Changing an antibody Fv against a bacterial RidA family protein

The target was a bacterial RidA family protein: MAEQTKQVLDNIKSVLALAGCTMEDVVKTHVYVQDARDFGGFNAVYANYFPKDPPARTTAEARLMIDIKVEIEAIAYKPL

The starting Fv, with each chain numbered sequentially, was: VH: QVQLVESGGGVVQPGGSLRLSCAASGFTFSSAYMHWVRQVPGKGLEWVAIISNDGSFKYYADSVQGRFTISRDNSKKTLFLRMNSLRAEDTAVYYCAKALGQYPYLAYWGQGTLVTVSS VL: DIQMTQSPSTLSASVGDRVTITCRASQGIYDFLAWYQQKPGKAPKLLIYKASTLQSGVPSRFSGSGSGTEFTLTITSLQPEDFATYYCQQIARSFTFGQGTKVEIK

The two are predicted to dock like this:
């Protein structure tokens, strides 16, 4: 779980950077975990990416693709 | 100042039901992940359940899955634990606890409420 | 499930002693570990999170170390108020506590 969470959030960070945004510009996340037992390990990594004024978050347990433990969607807002 | 106050503990017969409450103050309740943890008198700690800030995510220890329900009322700043089909091994002090911001570590605890399951 | 084994179960020490408590995980948990202090008749208190980060308001004589499967809590100069039971907790997969270590004053 921890490795996949890091990879997903690093990918989100990279995509945001192409649009001139940072993780601080994120206002909403949607998180899907395949196994609720892994929530703690997910959350321990996730919290490092949003240490200040974290975005609103919705979390659900959902069946994901084989070998996928977590999926994260992010919405960012940056006024011009 | 964070305060958590549990209530609703008492003596109940096996197979019975009970609802615990935890009144929260001193923080934005609707932003916090909340937990229940129990401790058999003279024994160690056992984690029971977690609920997300909006209630959309809930997870339980195997020992209580299907019998206990965690819930919350954010307008009343109250956490709940509904316990059904109670067993002697559910006898414990029940604590409500608040996570450390977004981290899943239990930073603040209530004083606990005793549940005794006895015939 | 991840089992957490603490050692020793009980230890006796004098004021001023250096005390070390060990927690071992049955599988790797990175640094996803907390330490709690519990005094008789009281709720647990968070001491350390992320294996080594001191919680606000916790005295600097407490320190944590380790990663993976082996973790230690150290009290560098035991004080009378440190007489308590100490628990580790892993949060990597579910939320499992160790069985506790009771620290007694000689």
């Amino acid at each position: 779980m921890a490795e996949q969470t890091k990879q997903v959030l690093d990918n989100i960070k990279s995509v945001l950077a192409l649009a001139g945004c940072t993780m601080e510009d994120v206002v909403k996340t949607h998180v899907y975990v395949q196994d609720a037992r892994d929530f703690g390990g997910f959350n321990a990594v996730y919290a490092n990416y949003f240490p200040k004024d974290p975005p609103a978050r919705t979390t659900a347990e959902a069946r994901l693709m084989i070998d996928i433990k977590v999926e994260i969607e992010a919405i960012a807002y940056k006024p011009l | 100042q964070v305060q958590l106050v549990e209530s609703g503990g008492g003596v109940v017969q096996p197979g019975g039901s009970l609802r615990l409450s935890c009144a929260a103050s001193g923080f934005t309740f609707s932003s916090a992940y909340m937990h229940w943890v129990r401790q058999v008198p003279g024994k160690g700690l056992e984690w029971v359940a977690i609920i997300s800030n909006d209630g959309s995510f809930k997870y339980y220890a195997d020992s209580v899955q299907g019998r206990f329900t965690i819930s919350r009322d954010n307008s009343k700043k109250t956490l709940f634990l509904r316990m059904n089909s109670l067993r002697a091994e559910d006898t414990a002090v029940y604590y409500c606890a608040k996570a450390l911001g977004q981290y899943p570590y239990l930073a603040y605890w209530g004083q606990g409420t005793l549940v005794t399951v006895s015939s | 499930d991840i089992q957490m084994t603490q050692s020793p179960s009980t230890l006796s020490a004098s004021v001023g002693d250096r005390v070390t408590i060990t927690c071992r995980a049955s599988q790797g948990i990175y640094d996803f570990l907390a330490w709690y202090q519990q005094k008789p008749g009281k709720a647990p208190k968070l001491l350390i999170y992320k294996a080594s980060t001191l919680q606000s308001g916790v005295p600097s004589r407490f320190s944590g170390s380790g990663s993976g499967t082996e973790f230690t809590l150290t009290i560098t100069s035991l004080q009378p108020e440190d007489f308590a039971t100490y628990y580790c907790q892993q949060i990597a997969r579910s939320f499992t506590f160790g069985q506790g270590t009771k620290v007694e004053i000689k």

All structures, and all judgments of whether a change strengthened, weakened or preserved binding, were computed rather than measured.

Trial 1 combined heavy-chain Q102D in CDR-H3 with light-chain F95I in CDR-L3. Against the starting design, predicted binding was far weaker. Heavy-chain Gln102 had rested on target Ala47 and Pro54 and hydrogen-bonded through its backbone to target Asn43, while light-chain Phe95 had covered target Gly40. The variant could not be placed reliably, so its contacts offered no explanation.

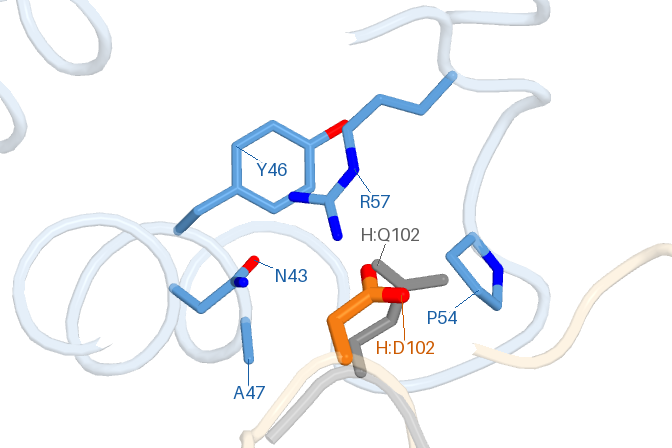
Heavy-chain Q102D, with the old side chain gray, the new one orange, and target residues including Asn43, Ala47 and Pro54 blue. Only one of the repeated predictions is pictured each time, with dashes for its possible hydrogen bonds; the description keeps to bonds found in a majority of the models.

Trial 2 made heavy-chain Y33N in CDR-H1 and F57Y in CDR-H2. With these changes, the binder was predicted to bind less tightly. Asn33 still touched target Phe39 but lacked the tyrosine's hydrogen bonds to target Arg57 and Thr59. Tyr57 kept the phenylalanine's packing and added a hydrogen bond to the backbone of target Ala36. Either more polar side chain may have suited the hydrophobic target Phe39 poorly.

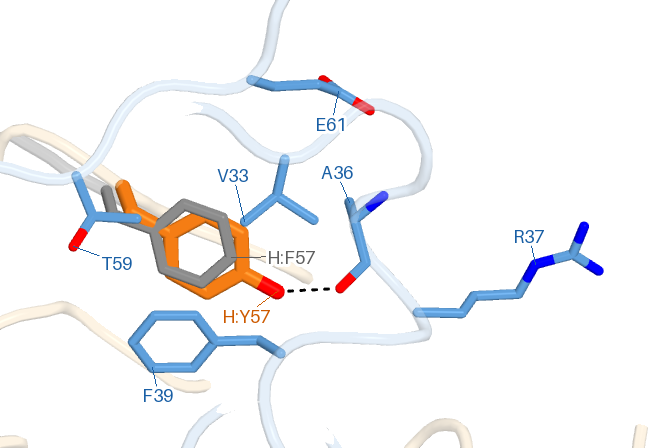
Heavy-chain F57Y beside target Ala36, Phe39 and Thr59.

Trial 3 made heavy-chain F57L and Y59F, both in CDR-H2. The variant's modelled grip neither tightened nor loosened appreciably. Leu57 left target Ala36, kept target Phe39 and Thr59, and reached target Ala60 and Glu61. Phe59 lay against target Ala36 and Arg37 as tyrosine had, suggesting that the hydroxyl mattered little. The starting design was retained.

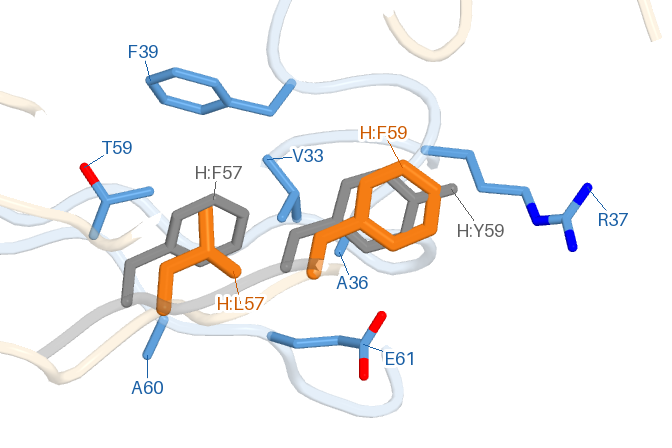
Heavy-chain F57L and Y59F near target Ala36, Arg37, Phe39 and Thr59.

Trial 4 paired heavy-chain P104D in CDR-H3 with light-chain A92N in CDR-L3. Compared with the best design so far, predicted binding was stronger. Pro104 had lain against target Gly40, Asn43 and Ala44 in a helical stretch, whereas Asp104 hydrogen-bonded to that asparagine. Light-chain position 92 kept its backbone bond to target Gly41. A polar partner for the target's amide plausibly helped, though neither change was tested alone. Both were carried forward.

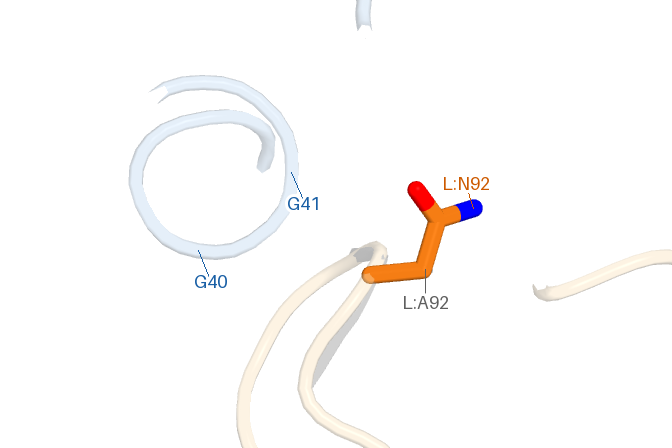
Light-chain A92N beside target Gly40 and Gly41.

Trial 5 combined heavy-chain Q102Y and D104S with light-chain F32Y, in CDR-L1, and F95Y. With these, the binder was expected to bind far less tightly. Tyr102 lost contact with target Ala47, and light-chain Lys50 lost its hydrogen bond to target Asn48. Yet Ser104 still bonded to target Asn43 and both new light-chain tyrosines preserved the earlier packing, so the contacts hardly explained so large a decline.

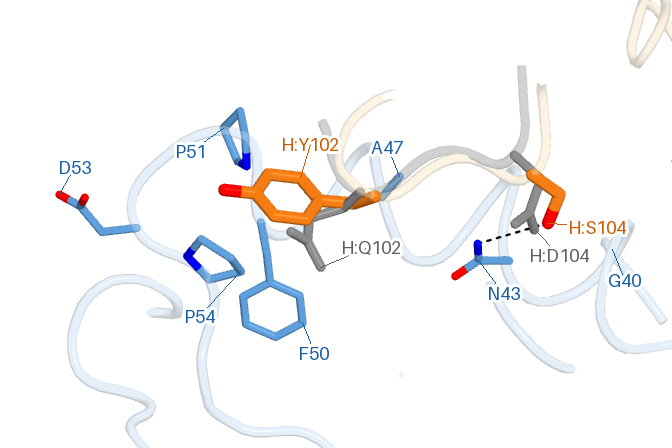
Heavy-chain Q102Y and D104S near target Asn43, Ala47 and Pro54.

Trial 6 made heavy-chain Y33L and, in CDR-L3, light-chain S94T. The computed grip on the target tightened. Tyr33 had pressed on target Phe39 and hydrogen-bonded to target Thr59, while Leu33 only grazed the target. Thr94 kept serine's backbone bond to target Arg37. No new contact explained the gain, but the tyrosine's hydrogen bond was evidently dispensable. Both changes were kept.

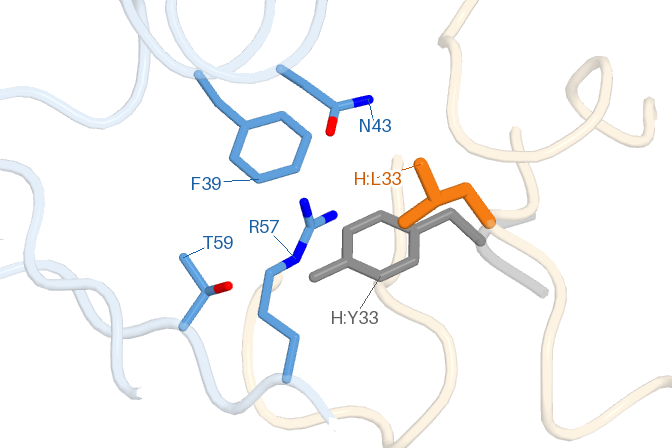
Heavy-chain Y33L near target Phe39, Asn43, Arg57 and Thr59.

Trial 7 made heavy-chain L33Y, S56G and Q102Y with light-chain N92L. Against the best design so far, predicted binding was much weaker. Tyr33 regained hydrogen bonds to target Arg57 and Thr59, but Gly56, in CDR-H2, gave up serine's hold on target Thr58 and Thr59 in the same strand. Tyr102 left target Ala47, and Leu92 kept the backbone bond to target Gly41. The restored hydrogen bonds did not rescue this combination.

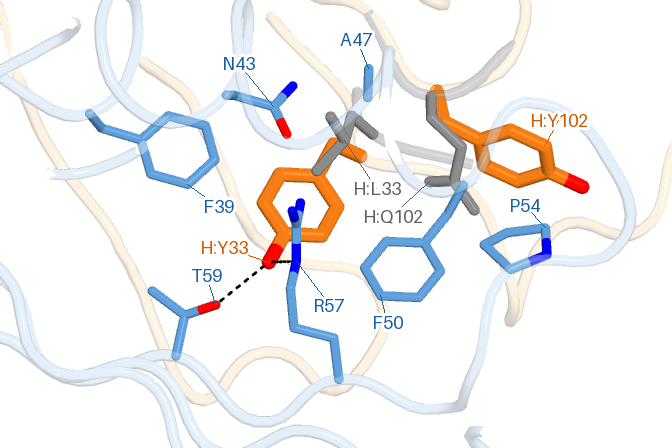
Heavy-chain Q102Y and L33Y with target Phe39, Asn43, Pro54 and Arg57.

Trial 8 combined heavy-chain I50W, F57Q and Y103I with light-chain F32S. With these changes, the binder was predicted to bind far less tightly. In CDR-H2, Ile50 and Phe57 had both met target Phe39. Tyr103, in CDR-H3, had engaged target Ala47 and Asn48, and light-chain Phe32 had covered target Ala2, Gly41 and Ala44. No dependable binding arrangement emerged, perhaps because so much nonpolar packing was disturbed at once.

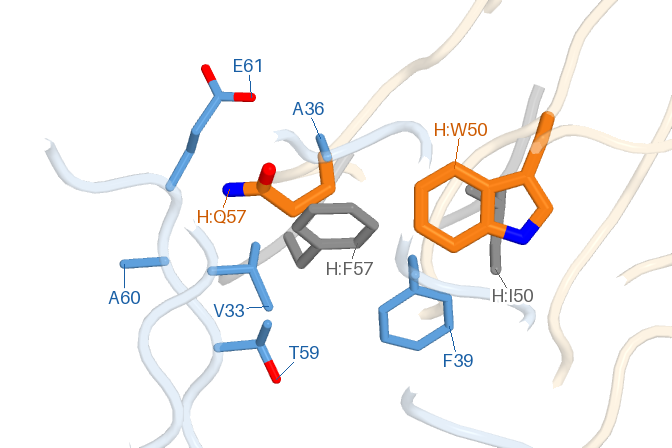
Heavy-chain F57Q and I50W near target Ala36, Phe39 and Thr59.

Trial 9 made light-chain Y30G and F32L in CDR-L1. The variant's modelled grip loosened. Tyr30 had lain against target Ala2 and Glu3 and hydrogen-bonded to the latter, whereas glycine made no lasting contact. Leu32 kept target Ala44 but lost target Ala2 and Gly41. Broad aromatic rings probably covered this patch of mostly small residues better.

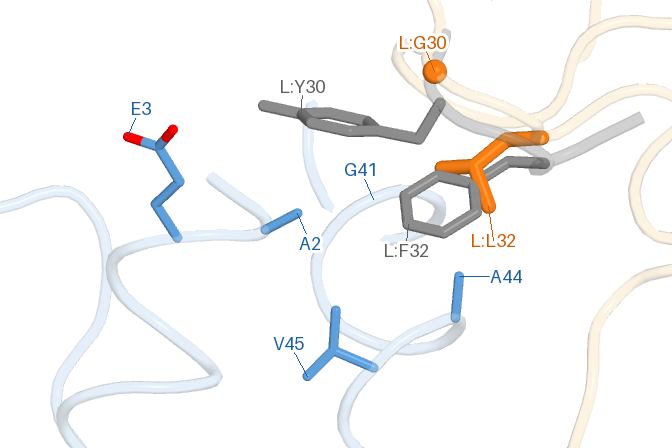
Light-chain F32L and Y30G near target Ala2, Glu3, Gly41 and Ala44.

Trial 10 paired heavy-chain F57W with light-chain F32W. Relative to the best design so far, computed binding was far weaker. Both tryptophans kept the phenylalanines' partners, and Trp32 also reached target Val45. The contacts did not account for the loss, although one or both larger rings may have fitted awkwardly.

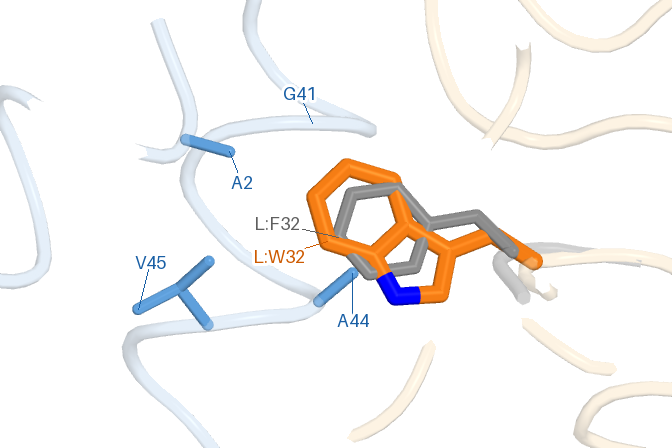
Light-chain F32W beside target Ala2, Gly41, Ala44 and Val45.

Trial 11 made light-chain I91T and R93Y in CDR-L3. With these, the binder was predicted to bind about as tightly. Thr91 preserved a backbone bond to target Gly41. Arg93 had formed salt bridges with target Asp35 and Asp38 while lying near the like-charged target Arg37. Tyr93 hydrogen-bonded to target Asp35 and leaned on the other two, so relief from repulsion may have offset the lost attraction. Neither change was kept.

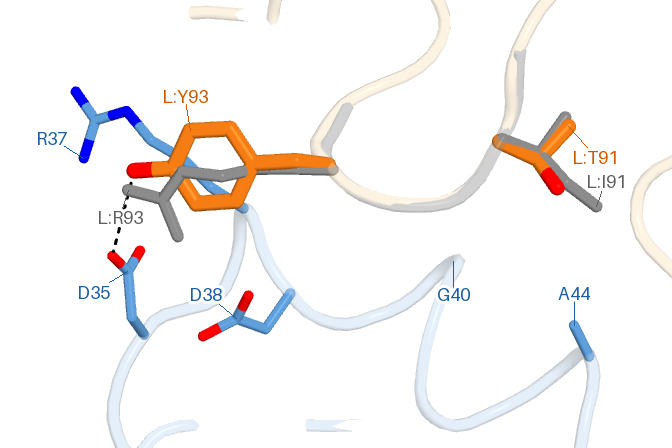
Light-chain R93Y and I91T near target Asp35, Arg37, Asp38 and Gly40.

Trial 12 combined heavy-chain F57L with light-chain R93K, T94N and F95P. The predicted grip loosened greatly. Leu57 kept the earlier packing, but Lys93 failed to reproduce arginine's salt bridges and Pro95 left target Gly40. Light-chain positions 91 and 94 lost their backbone bonds to target Gly41 and Arg37. Proline, which restricts backbone geometry, may have helped to distort CDR-L3.

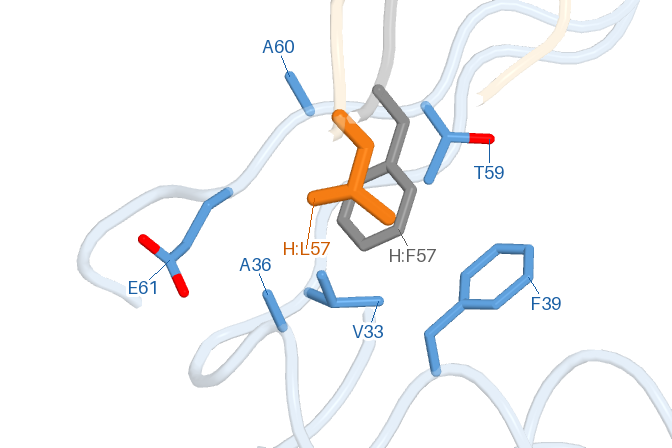
Heavy-chain F57L near target Ala36, Phe39, Thr59 and Glu61.

Trial 13 made light-chain N92R and F95R. Against the best design so far, modelled binding was far weaker. Arg92 retained the backbone bond to target Gly41, but Arg95 only brushed target Phe39 and Gly40. Glycine exposes a flat piece of backbone, which probably suited the former ring better than a flexible, charged side chain, though Arg92 may also have contributed.

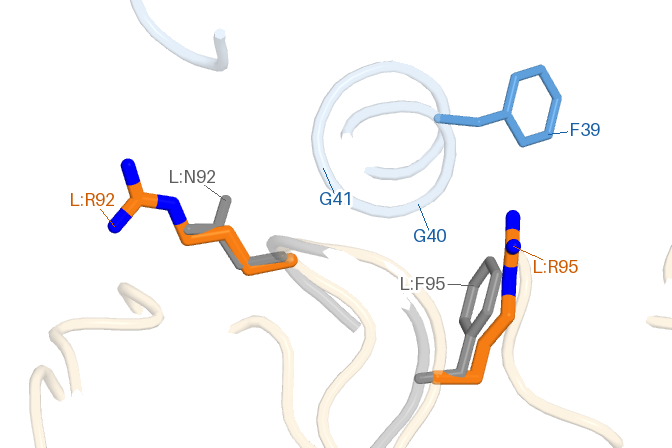
Light-chain N92R and F95R beside target Phe39, Gly40 and Gly41.

Trial 14 paired heavy-chain S56G with light-chain F95Y. With this pair, the binder was expected to bind about as tightly. Tyr95 covered target Gly40 as phenylalanine had, consistent with a preference for a ring there. Gly56 lost the packing against target Thr58 and the hydrogen bond to the backbone of target Thr59, apparently at little cost. Neither change was adopted.

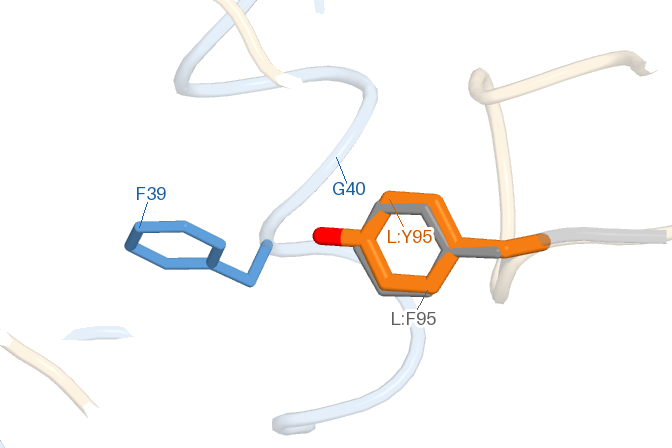
Light-chain F95Y beside target Phe39 and Gly40.

Trial 15 combined heavy-chain N53D, Y59L and Q102Y with light-chain T94L. The variant's computed grip tightened. Leu94 kept the backbone bond to target Arg37 and added packing against it, plausibly along arginine's nonpolar stem. Leu59 preserved contact with target Ala36 and Arg37, while Asp53, in CDR-H2, only skimmed target Arg57, as asparagine had. Tyr102 kept target Asn43 and Pro54 but again left target Ala47, so that loss was not always costly. No single change could be credited, and all four were carried forward.

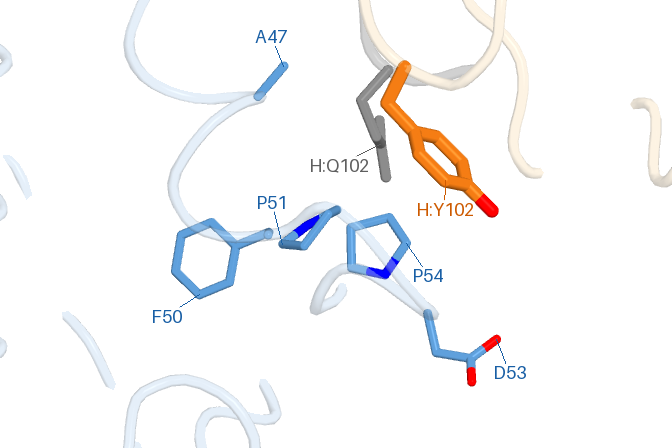
Heavy-chain Q102Y near target Ala47, Phe50 and Pro54.

Trial 16 made heavy-chain Y103W and light-chain R93Y. Compared with the best design so far, predicted binding was much weaker. The binder shifted on the target. Trp103 abandoned target Ala47 and Asn48 for target Phe39, which lost contact with heavy-chain Ile50 and Phe57. Tyr93 replaced the salt bridges with the same contacts tolerated in trial 11, making the bulky tryptophan the likelier cause.

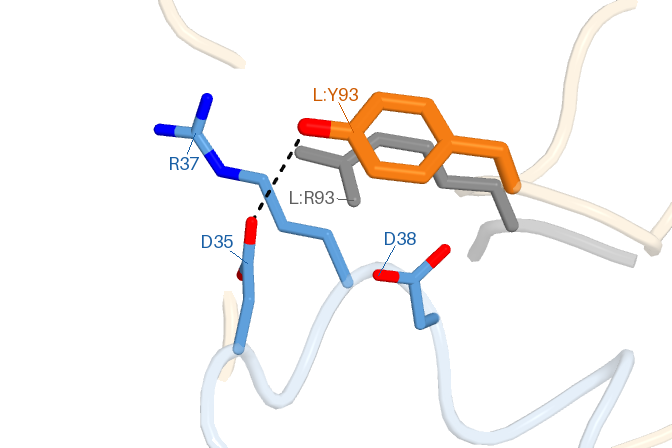
Light-chain R93Y beside target Asp35, Arg37 and Asp38.

Trial 17 combined heavy-chain D54E and F57I with light-chain I91T and N92L. With these, the binder was predicted to bind less tightly. In CDR-H2, the longer Glu54 engaged target Thr58 and Thr59 where aspartate had scarcely reached the strand, and Ile57 added target Ala60. Both light-chain positions kept their backbone bonds to target Gly41. Heavy-chain Tyr102 gained packing but lost its backbone bond to target Asn43, which may have mattered more. The changes were discarded.

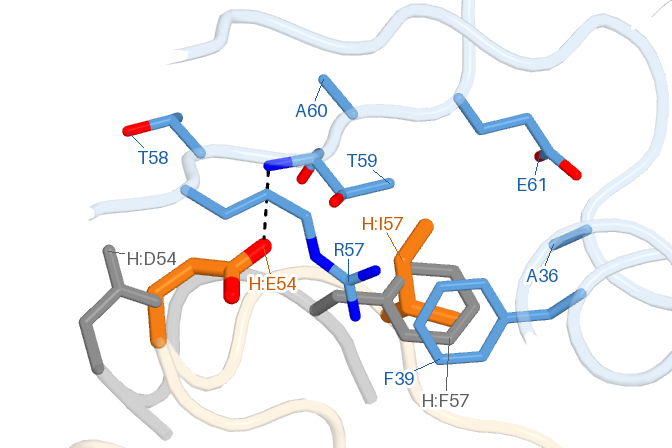
Heavy-chain F57I and D54E near target Phe39, Thr58, Thr59 and Ala60.

The best design overall came from trial 15 and was predicted to bind far more strongly than the start. It carried heavy-chain Y33L, N53D, Y59L, Q102Y and P104D with light-chain A92N and S94L.

Its sequence was: VH: QVQLVESGGGVVQPGGSLRLSCAASGFTFSSALMHWVRQVPGKGLEWVAIISDDGSFKLYADSVQGRFTISRDNSKKTLFLRMNSLRAEDTAVYYCAKALGYYDYLAYWGQGTLVTVSS VL: DIQMTQSPSTLSASVGDRVTITCRASQGIYDFLAWYQQKPGKAPKLLIYKASTLQSGVPSRFSGSGSGTEFTLTITSLQPEDFATYYCQQINRLFTFGQGTKVEIK

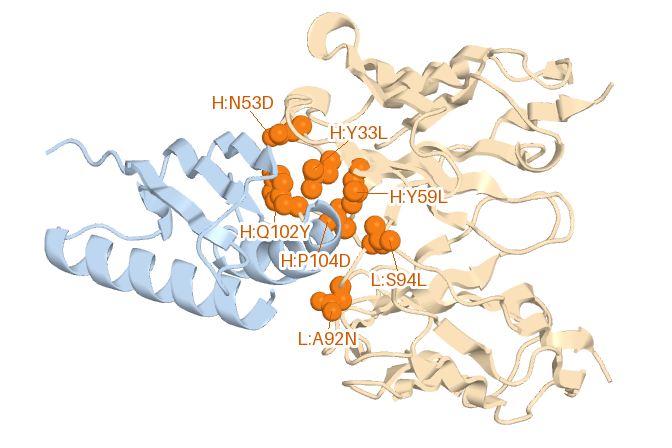
The final complex, with the target pale blue, the binder pale orange and side chains that differ from the start as orange spheres.

The predictions favored a binder centered on the target's helical surface from Ala36 to Asn48. In the light chain, that meant backbone hydrogen bonds from positions 91 and 92 to target Gly41 and from position 94 to target Arg37, with Asn92 and Leu94 in the best combination. Aromatic rings were preferred at light-chain positions 30, 32 and 95, over target Ala2, Gly40, Gly41 and Ala44. Light-chain Arg93 paired with target Asp35 and Asp38, though tyrosine was tolerated in one setting.

In the heavy chain, the predictions favored nonpolar Ile50 and Phe57 against target Phe39, and Leu59 against target Ala36 and Arg37. In CDR-H3 they favored Tyr103 against target Ala47 and Asn48, with Asp104 and the backbone of Tyr102 bonding to target Asn43. Hydrogen bonds from heavy-chain positions 33 and 56 to the target's strand appeared optional.

Because changes always came in groups, what to avoid remained an inference. The predictions disfavored designs with tryptophan at heavy-chain positions 50, 57 or 103, with any of the tested replacements for light-chain Phe32, or without an aromatic ring at light-chain position 95. They generally favored preserving the fit along the helical surface over adding bulk or extra contacts at its edge.